# Reading a nanobody interface on a ParB/Sulfiredoxin domain protein

The starting design is a nanobody that lays its CDR3 loop across a helix and neighbouring strands of its target, a ParB/Sulfiredoxin domain-containing protein from Streptomyces. Every structure and outcome here is a computer prediction, not a laboratory measurement.

Target, possibly a single domain of the protein: MFKYGDWLFDIDRAVHLLEERPRAVEQTPVANWAAAYRLSLLRPDYNGPSWYPIFGPDQSHFDAEHAMGTDLDQPVIIALLEFDSGPAHLLIDGVHRMYRAMSEGLPTLPAYVLTIAETDTIREH

Starting binder: DVQLVESGGGLVQAGGSLRLSCAASGFTFSKSYMYWGRQAPGKGREWVSGISPDDGTTAYASSVKGRFTISRDNAKNTLYLQMNNLKPEDTALYYCVKWGGDPDDGPLSGLIRLYWGQGTQVTVSS

Predicted complex (target, then binder):
Amino acid sequence: MFKYGDWLFDIDRAVHLLEERPRAVEQTPVANWAAAYRLSLLRPDYNGPSWYPIFGPDQSHFDAEHAMGTDLDQPVIIALLEFDSGPAHLLIDGVHRMYRAMSEGLPTLPAYVLTIAETDTIREH
Amino acid sequence: DVQLVESGGGLVQAGGSLRLSCAASGFTFSKSYMYWGRQAPGKGREWVSGISPDDGTTAYASSVKGRFTISRDNAKNTLYLQMNNLKPEDTALYYCVKWGGDPDDGPLSGLIRLYWGQGTQVTVSS
Repeated sequence: MFKYGDWLFDIDRAVHLLEERPRAVEQTPVANWAAAYRLSLLRPDYNGPSWYPIFGPDQSHFDAEHAMGTDLDQPVIIALLEFDSGPAHLLIDGVHRMYRAMSEGLPTLPAYVLTIAETDTIREH
Repeated sequence: DVQLVESGGGLVQAGGSLRLSCAASGFTFSKSYMYWGRQAPGKGREWVSGISPDDGTTAYASSVKGRFTISRDNAKNTLYLQMNNLKPEDTALYYCVKWGGDPDDGPLSGLIRLYWGQGTQVTVSS
């Protein structure tokens, strides 16, 4: 399960969906995701004010040592959400891989992107 | 206001070439990750090629690699797609896309907005 605010995403269902409905792997920009999730604030030597947009105080959970051991060839999973102002992407699986990629200076990571309909089927709240 | 205006589409014979352009305004183009997407009739949108702002690193979908070249001209705020050796399966509406989440977009809460142009039609006849 992946929590984002009040939303809960079933990652196991997302993986099953990807197995049933194969799609091309995309390349997704690391710098934009690092900025969106403020991943630079998760560095061990950071000692300024903390803000973790996807973890929040009650949901904060990050392991930098684990992140550096992740498999960067495993595509991350991106949900697609529709808003009145237009569509938006949300990284629901692979935040630790994104941290590693940022730390290593990689420009992109491989990704699977869910449709809006697929995202709705895996969102519980 | 982000504005993306595609041009350069048209009808071309298989094996031919086209160059698409995207005029961008309303944001700092040189700091933005940009990509081309396409949508064939009756199909979902497909990512085609992207270009990073920092070092200009490019990436391509496997279906177009070696035939298509993405480029950018930061002085003209213009994104390009050179399409060579076109095939009927390349027939689609081609979209210029800006990724949000660059430094000039302000604070983000984990969501990355997508900004799309209106598209330019490419039709490849056999």

Numbering runs sequentially along each chain, without an antibody scheme. Binder residues 108 to 114 follow a surface that includes target Tyr4, Asn32, Trp33, Ala36 and His89. Binder Tyr33, Trp47 and Ala59 meet the target strand from Glu26 to Pro29. Each step mutates the working design, the best so far, and is compared with it. Mutations are always in the binder.

## CDR3 along the target helix

Q: Ile112 packs against target Asn32, Trp33 and Ala36, and its backbone hydrogen-bonds with that of target His89. What is the expected binding outcome of Ile112Thr?

A: Probably much weaker binding. The variant has no reliable modelled pose. Threonine keeps the branched shape but is smaller and polar, so this site likely needs hydrophobic bulk.

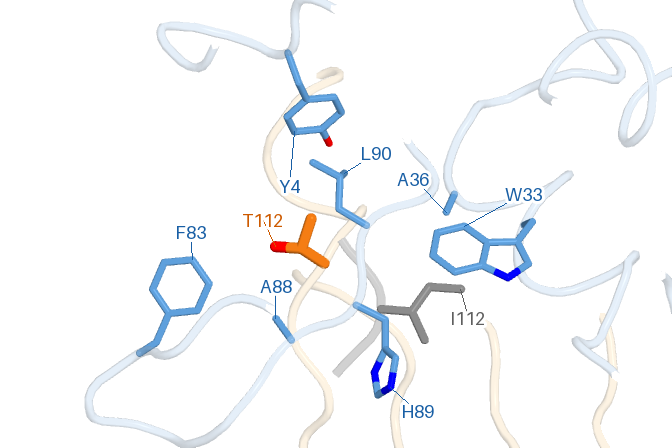
Ile112Thr near target Trp33, Ala36 and His89, with the old side chain gray, the new one orange and target residues blue. These views use one predicted model apiece and draw its polar contacts as dashes; the description keeps to bonds found in a majority of the models.

Q: Asp102 grazes target Asn32, and Leu108 rests on target Ala36. Should I prioritize Asp102Arg with Leu108Ala?

A: No, predicted binding falls sharply. No dependable pose emerges. Either the charge reversal or the loss of leucine's packing could be responsible.

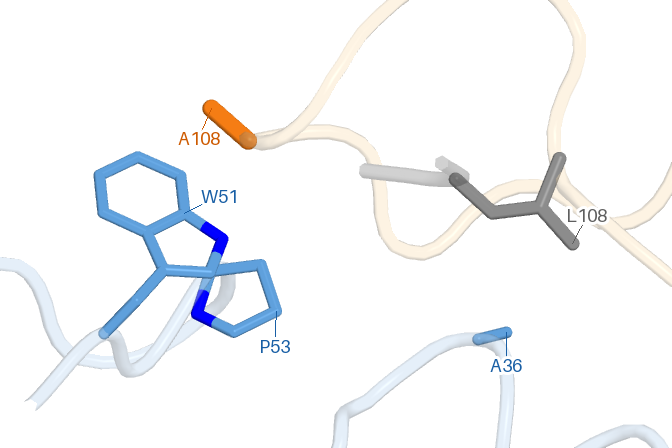
Leu108Ala, overlaid on the earlier pose, near target Ala36, Trp51 and Pro53.

Q: Ser109 makes a backbone hydrogen bond to target Tyr4, and Ile112 lies against the target helix. Does Ser109Gly with Ile112Leu help or hurt?

A: It hurts predicted binding badly, leaving the binder's placement uncertain. Glycine may make the loop too flexible, and leucine branches differently from isoleucine, but their effects are not separated here.

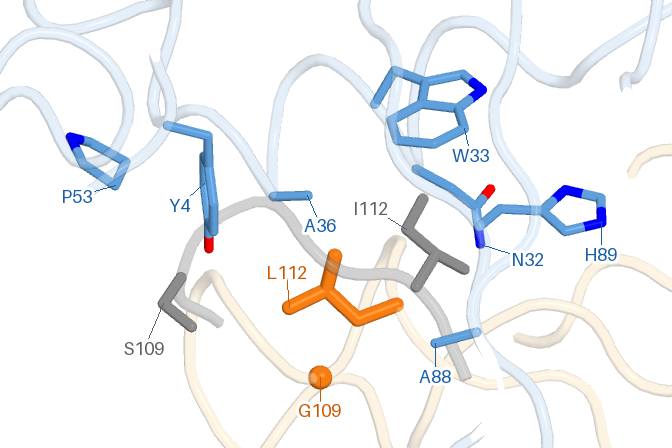
Ser109Gly and Ile112Leu, overlaid on the earlier pose, near target Tyr4, Trp33 and Ala36.

## CDR2 and the strand side of CDR3

Q: Thr57 in CDR2 touches target Pro107. Could Thr57Phe cost the binder some of its grip?

A: No, the predicted grip stays about as before. The ring keeps target Pro107 and also reaches Thr108, but added contact at this edge seems to be worth little. The starting design remains the working design.

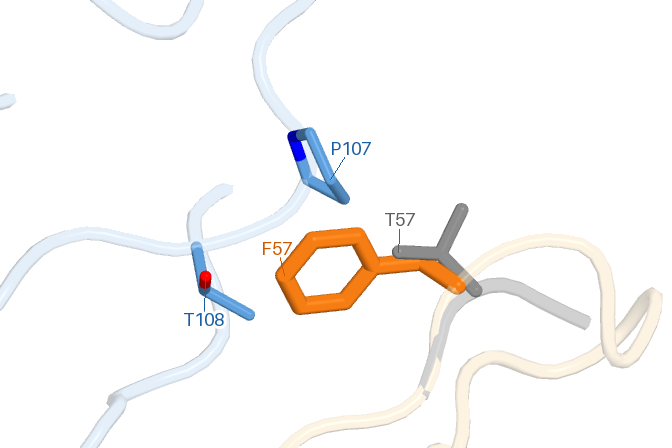
Thr57Phe beside target Pro107 and Thr108.

Q: Ser52 in CDR2 brushes target Pro107. Leu114 packs on target His89 and pairs its backbone with target Pro87. What is the expected outcome of Ser52Leu with Leu114Tyr?

A: Probably diminished binding. Leu52 finds no stable contact, while Tyr114 stays on target His89 but loses the backbone bond. Binder Arg113 gains a hydrogen bond to target Ser85, yet contacts with target Gln27, Asn32 and Ala36 drop away. Extra bulk at either site may disturb how the binder sits.

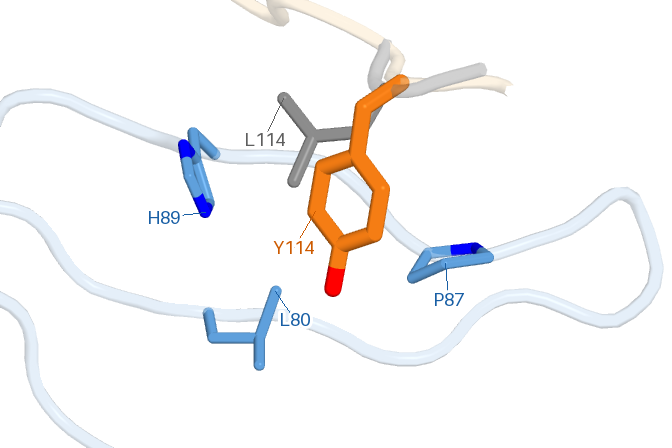
Leu114Tyr beside target Leu80, Pro87 and His89.

Q: Leu111 nestles among target Tyr4, Phe83, Ala88 and Leu90. Arg113 lies on target Ser85 and hydrogen-bonds to its backbone. Should I prioritize Leu111Met with Arg113Gln?

A: No, expected binding drops steeply, and the complex cannot be modelled with confidence. Flexible methionine may fill the hydrophobic pocket less well, or the shorter glutamine may miss target Ser85.

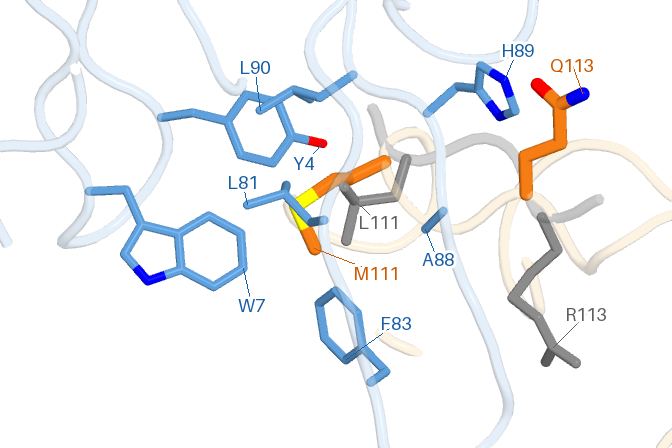
Leu111Met and Arg113Gln, with target Tyr4, Phe83, Ala88 and Leu90.

## CDR3 and neighbouring CDR1

Q: Trp99 packs against target Pro29, Trp33 and His89, and Leu108 against target Ala36. Does Trp99Phe with Leu108Pro help or hurt?

A: It helps predicted binding greatly, and both mutations enter the working design. Phe99 keeps the old partners and adds target Asn32. Pro108 touches target Ala36 and Arg38, and framework Trp116 now reaches target Pro87. The smaller ring may seat more closely while proline stiffens the loop, though neither can be credited alone.

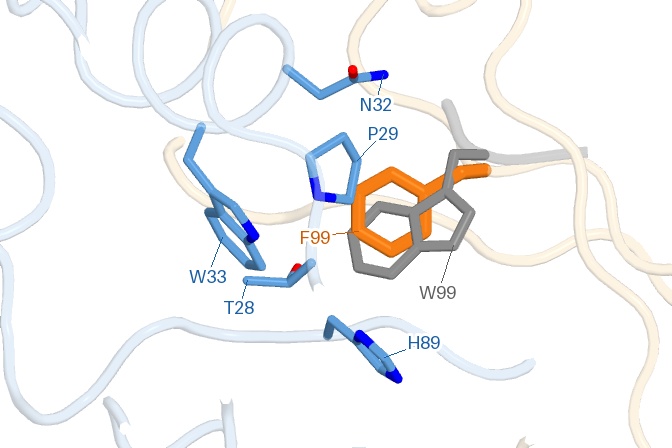
Trp99Phe among target Pro29, Asn32, Trp33 and His89.

Q: In the working design, Tyr33 of CDR1 packs on target Pro29 and hydrogen-bonds to the backbone of target Gln27. Gly110 shares a backbone hydrogen bond with target Ala36. Could Tyr33Val with Gly110Tyr cost some grip?

A: Yes, the modelled grip loosens greatly. The binder shifts, putting Val33 on target Asn32, Ala35 and Ala36. Tyr110 bonds through the backbone to target Tyr37 and spreads over target Tyr4, Tyr37 and Tyr52 to Ile54. Binder Trp47 leaves target Glu26 and Gln27, and binder Thr57 leaves target Pro107. The new contacts apparently do not repay the displacement.

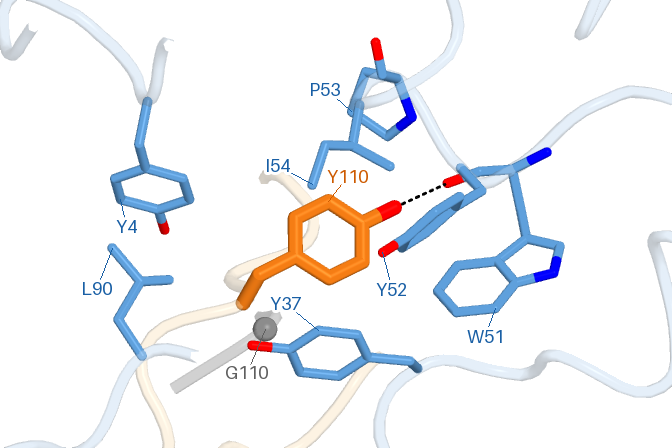
Gly110Tyr near target Tyr4, Tyr37, Tyr52, Pro53 and Ile54.

Q: Tyr35 in CDR1 has no lasting contact with the target. What is the expected outcome of Tyr35Asp?

A: Probably much diminished binding, with no trustworthy pose. Direct contacts do not explain this. The ring may support the binder's own loops, where a small charged group would be a poor substitute.

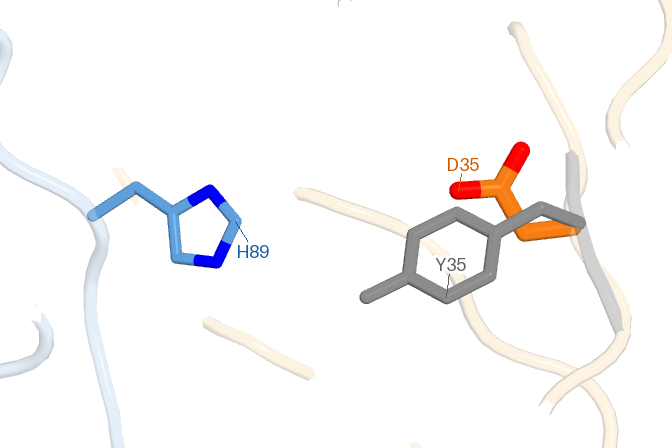
Tyr35Asp, overlaid on the earlier pose, near target His89.

Q: Gly110 meets target Ala36 through a backbone hydrogen bond. Should I prioritize Gly110Pro?

A: Yes, predicted binding rises, and Pro110 joins the working design. Its ring packs on target Tyr4 and Tyr37. The bond to target Ala36 goes, as do binder Ser109's bond to target Tyr4 and binder Leu111's contact with target Ala88. Compact packing against aromatic rings and a stiffer loop plausibly outweigh those losses.

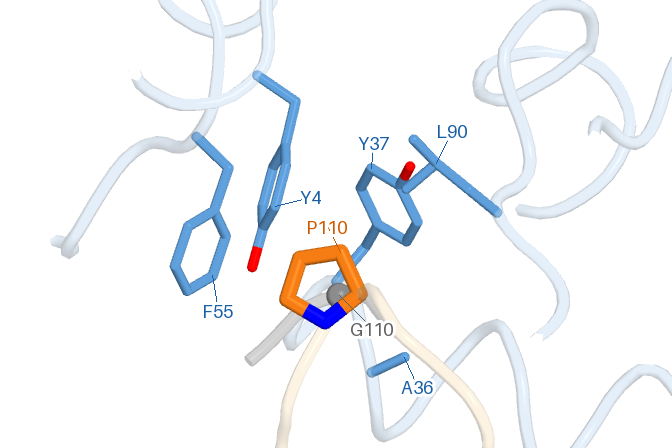
Gly110Pro beside target Tyr4, Ala36 and Tyr37.

## The CDR2 edge

Q: Ser52 lightly touches target Pro107 and Thr108, while Gly106 in CDR3 has no regular partner. Does Ser52Phe with Gly106Asp help or hurt?

A: It hurts predicted binding. Phe52 covers target Gln27, Thr28, Pro29 and Thr108, but binder Thr57 loses target Pro107. Asp106 makes no stable contact. The ring may be wedging CDR2 away.

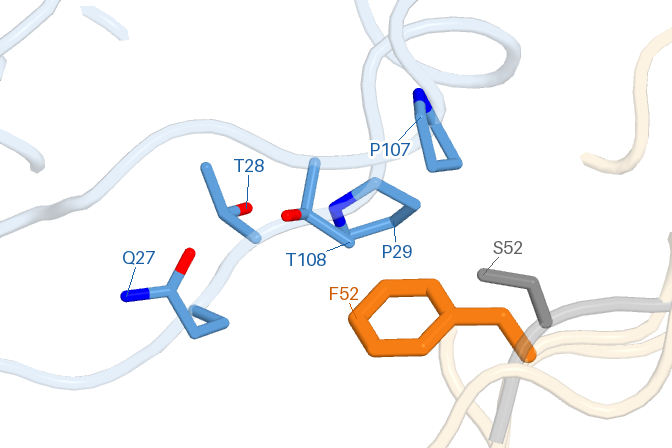
Ser52Phe near target Gln27, Thr28, Pro29 and Thr108.

Q: Thr57 rests on target Pro107, and Gly106 makes no steady contact. Could Thr57Lys with Gly106Asp cost some grip?

A: No, the expected grip is about the same, and the working design stands. Lys57 keeps target Pro107, Asp106 still lacks a partner, and binder Pro103 picks up target Ala31 and Ala35. Having accepted both phenylalanine and lysine, position 57 looks permissive.

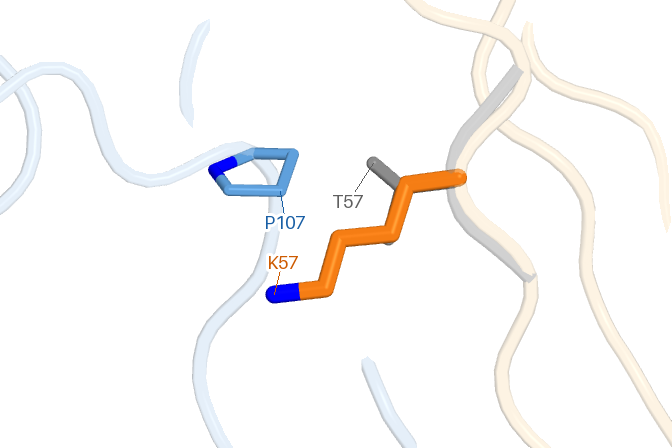
Thr57Lys beside target Pro107.

## Around target Gln27 and the helix

Q: Tyr33 bonds to the backbone of target Gln27 and packs on target Pro29, while Pro110 meets target Tyr4 and Tyr37. What is the expected outcome of Tyr33Phe with Pro110Ile?

A: Probably far weaker binding. Phe33, lacking the hydroxyl, moves to target Asn32 and Ala35. Ile110 adds target Tyr52 and Leu90 and a backbone bond to target Tyr37, but contacts with target Gln27, Pro107 and His89 are lost elsewhere. As with Tyr110, a larger residue may pull the binder out of place, although both variants also change position 33.

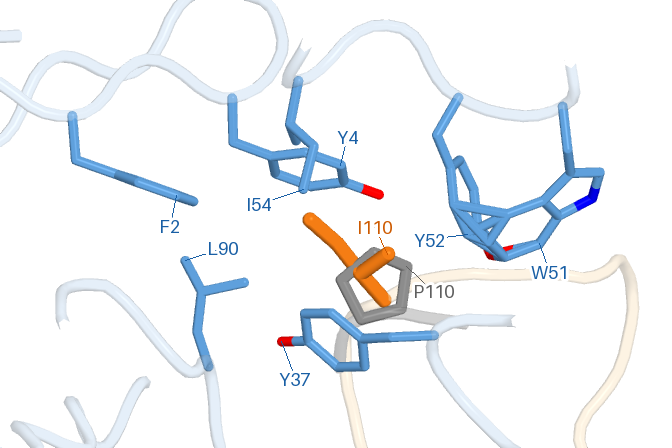
Pro110Ile near target Tyr4, Tyr37, Tyr52 and Leu90.

Q: Gly100 makes a backbone hydrogen bond to target Asn32, which Asp102 only skims. Should I prioritize Gly100Lys with Asp102Ser?

A: No, predicted binding falls a long way, and no convincing pose remains. Lysine may not fit where the backbone approaches the helix, though losing the aspartate could also matter.

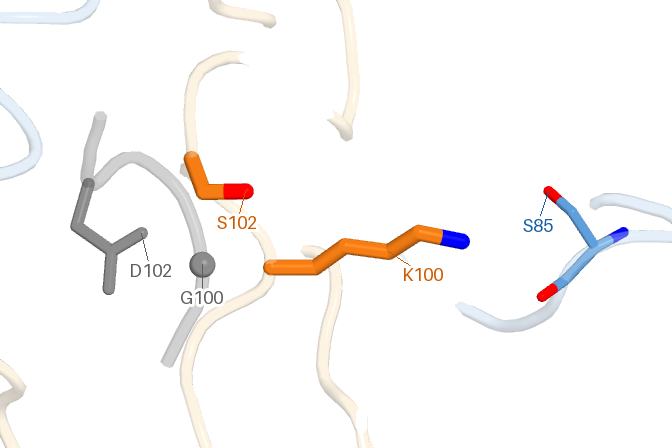
Gly100Lys and Asp102Ser, overlaid on the earlier pose, with target Ser85.

Q: Ser52 makes only glancing contact with target Pro107 and Thr108. Does Ser52Phe alone help or hurt?

A: It hurts predicted binding. The ring packs on target Gln27, Pro29 and Thr108, and binder Asp102 gains a hydrogen bond to target Asn32. These gains do not explain the decline, which may reflect crowding. Phe52 is enough to account for the earlier loss alongside Gly106Asp.

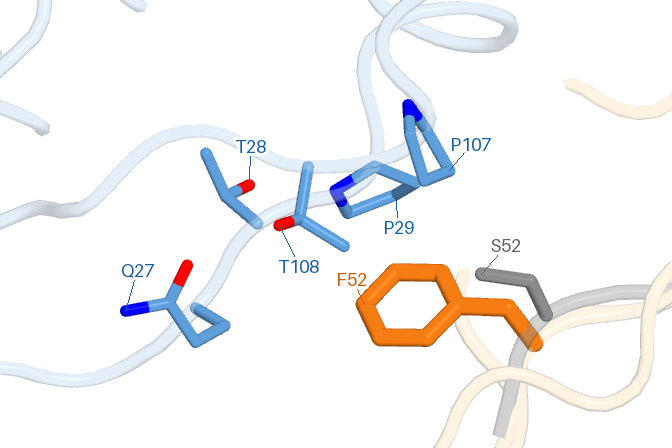
Ser52Phe beside target Gln27, Pro29 and Thr108.

Q: Tyr33 contacts target Gln27 and Pro29, and Ile112 contacts target Asn32, Trp33, Ala36 and His89. Could Tyr33Phe with Ile112Leu cost some grip?

A: Yes, the predicted grip loosens. Leu112 keeps isoleucine's contacts, while Phe33 packs on target Pro29 and Thr108 without the bond to target Gln27. That missing bond is a plausible cause, but leucine may also fit less well.

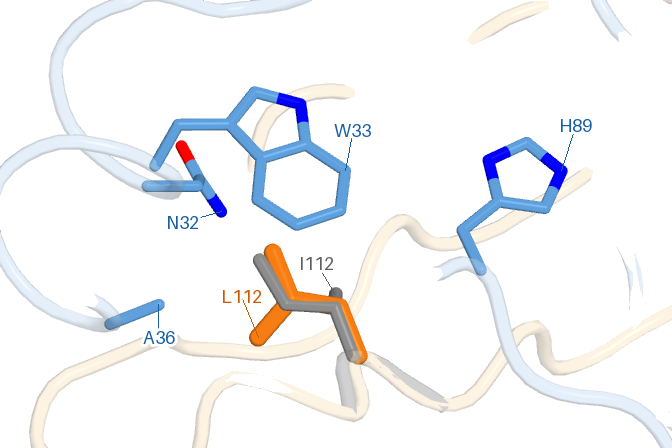
Ile112Leu against target Asn32, Trp33, Ala36 and His89.

Q: Ser52 sits just within reach of target Pro107 and Thr108, and Ile112 packs on the target helix. What is the expected outcome of Ser52Asp with Ile112Tyr?

A: Probably greatly diminished binding, with the pose left unresolved. Tyrosine may be too large for the space at the helix, and aspartate may bring an unpaired charge to the interface.

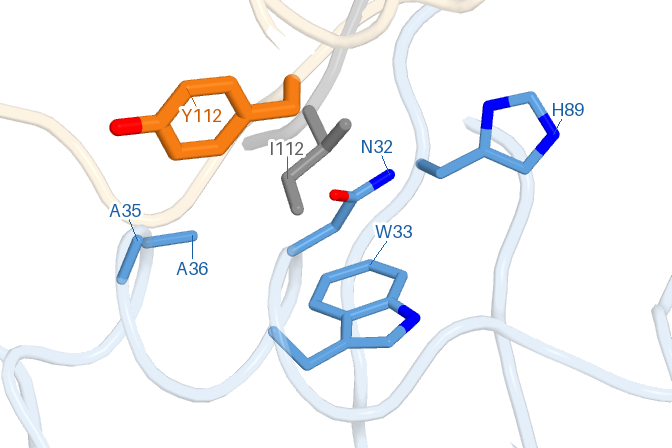
Ile112Tyr near target Asn32, Trp33, Ala36 and His89.

Q: Tyr33 hydrogen-bonds to target Gln27 and lies on target Pro29, while the Gly100 backbone bonds to target Asn32. Should I prioritize Tyr33Phe with Gly100Ser?

A: No, computed binding falls heavily. Phe33 again meets target Pro29 and Thr108 and loses its hydrogen bond. Ser100 keeps the backbone bond, but binder Phe99 leaves target Asn32 and Trp33, and binder Thr57 leaves target Pro107. Gains at target Ala88 and Ser85 do not compensate. Even a small side chain at 100 may unseat the neighbouring ring.

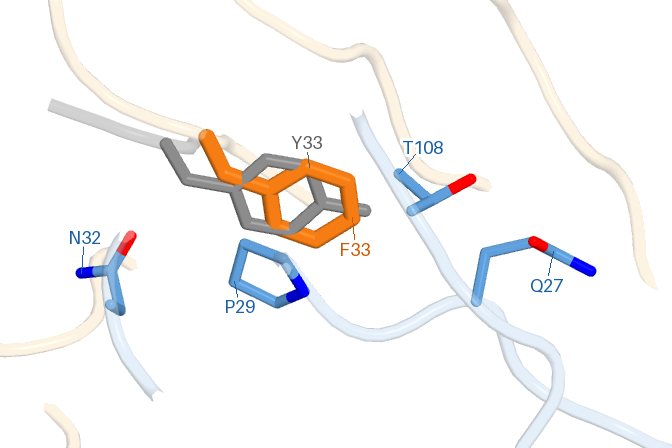
Tyr33Phe near target Gln27, Pro29, Asn32 and Thr108.

## What this target wants from a binder

The best design carries Trp99Phe, Leu108Pro and Gly110Pro. It has a confidently modelled interface and is predicted to bind far better than the start.

Final binder: DVQLVESGGGLVQAGGSLRLSCAASGFTFSKSYMYWGRQAPGKGREWVSGISPDDGTTAYASSVKGRFTISRDNAKNTLYLQMNNLKPEDTALYYCVKFGGDPDDGPPSPLIRLYWGQGTQVTVSS

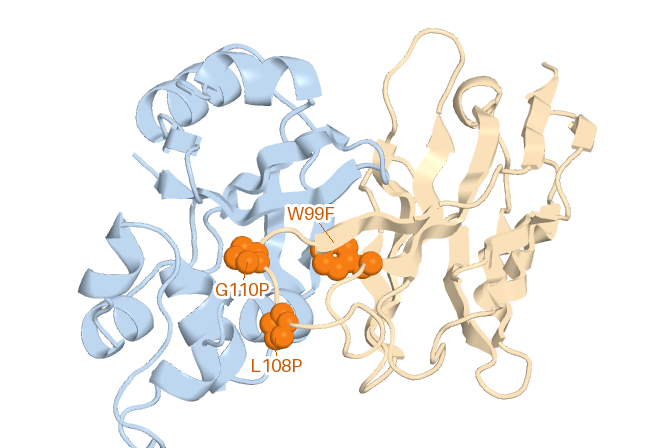
The final complex, with the target pale blue, the binder pale orange and side chains that differ from the start as orange spheres.

The predictions favor a firm CDR3 with closely fitting hydrophobic side chains. Binder Phe99 and Ile112 cover target Asn32 and Trp33, Pro110 meets target Tyr4 and Tyr37, and Leu111 sits among target Tyr4, Phe83 and Leu90. Phe99 and Pro108 are supported as a pair, and Pro110 on its own.

They also favor keeping the hydrogen bonds from binder Tyr33 to target Gln27, Gly100 to target Asn32, Ile112 to target His89, Arg113 to target Ser85 and Leu114 to target Pro87. Binder Trp47 and Ala59 on target Gln27, and Trp116 on target Pro87, complete the frame, while position 57 tolerates variety.

The clearest things to avoid are threonine at binder position 112, aspartate at 35 and bulk at 52. Replacing Tyr33 or Gly100, or going larger than proline at 110, also looks unfavorable, though that evidence comes from paired mutations. Throughout, extra contact alone is a poor guide to predicted binding, especially when it displaces contacts already in place.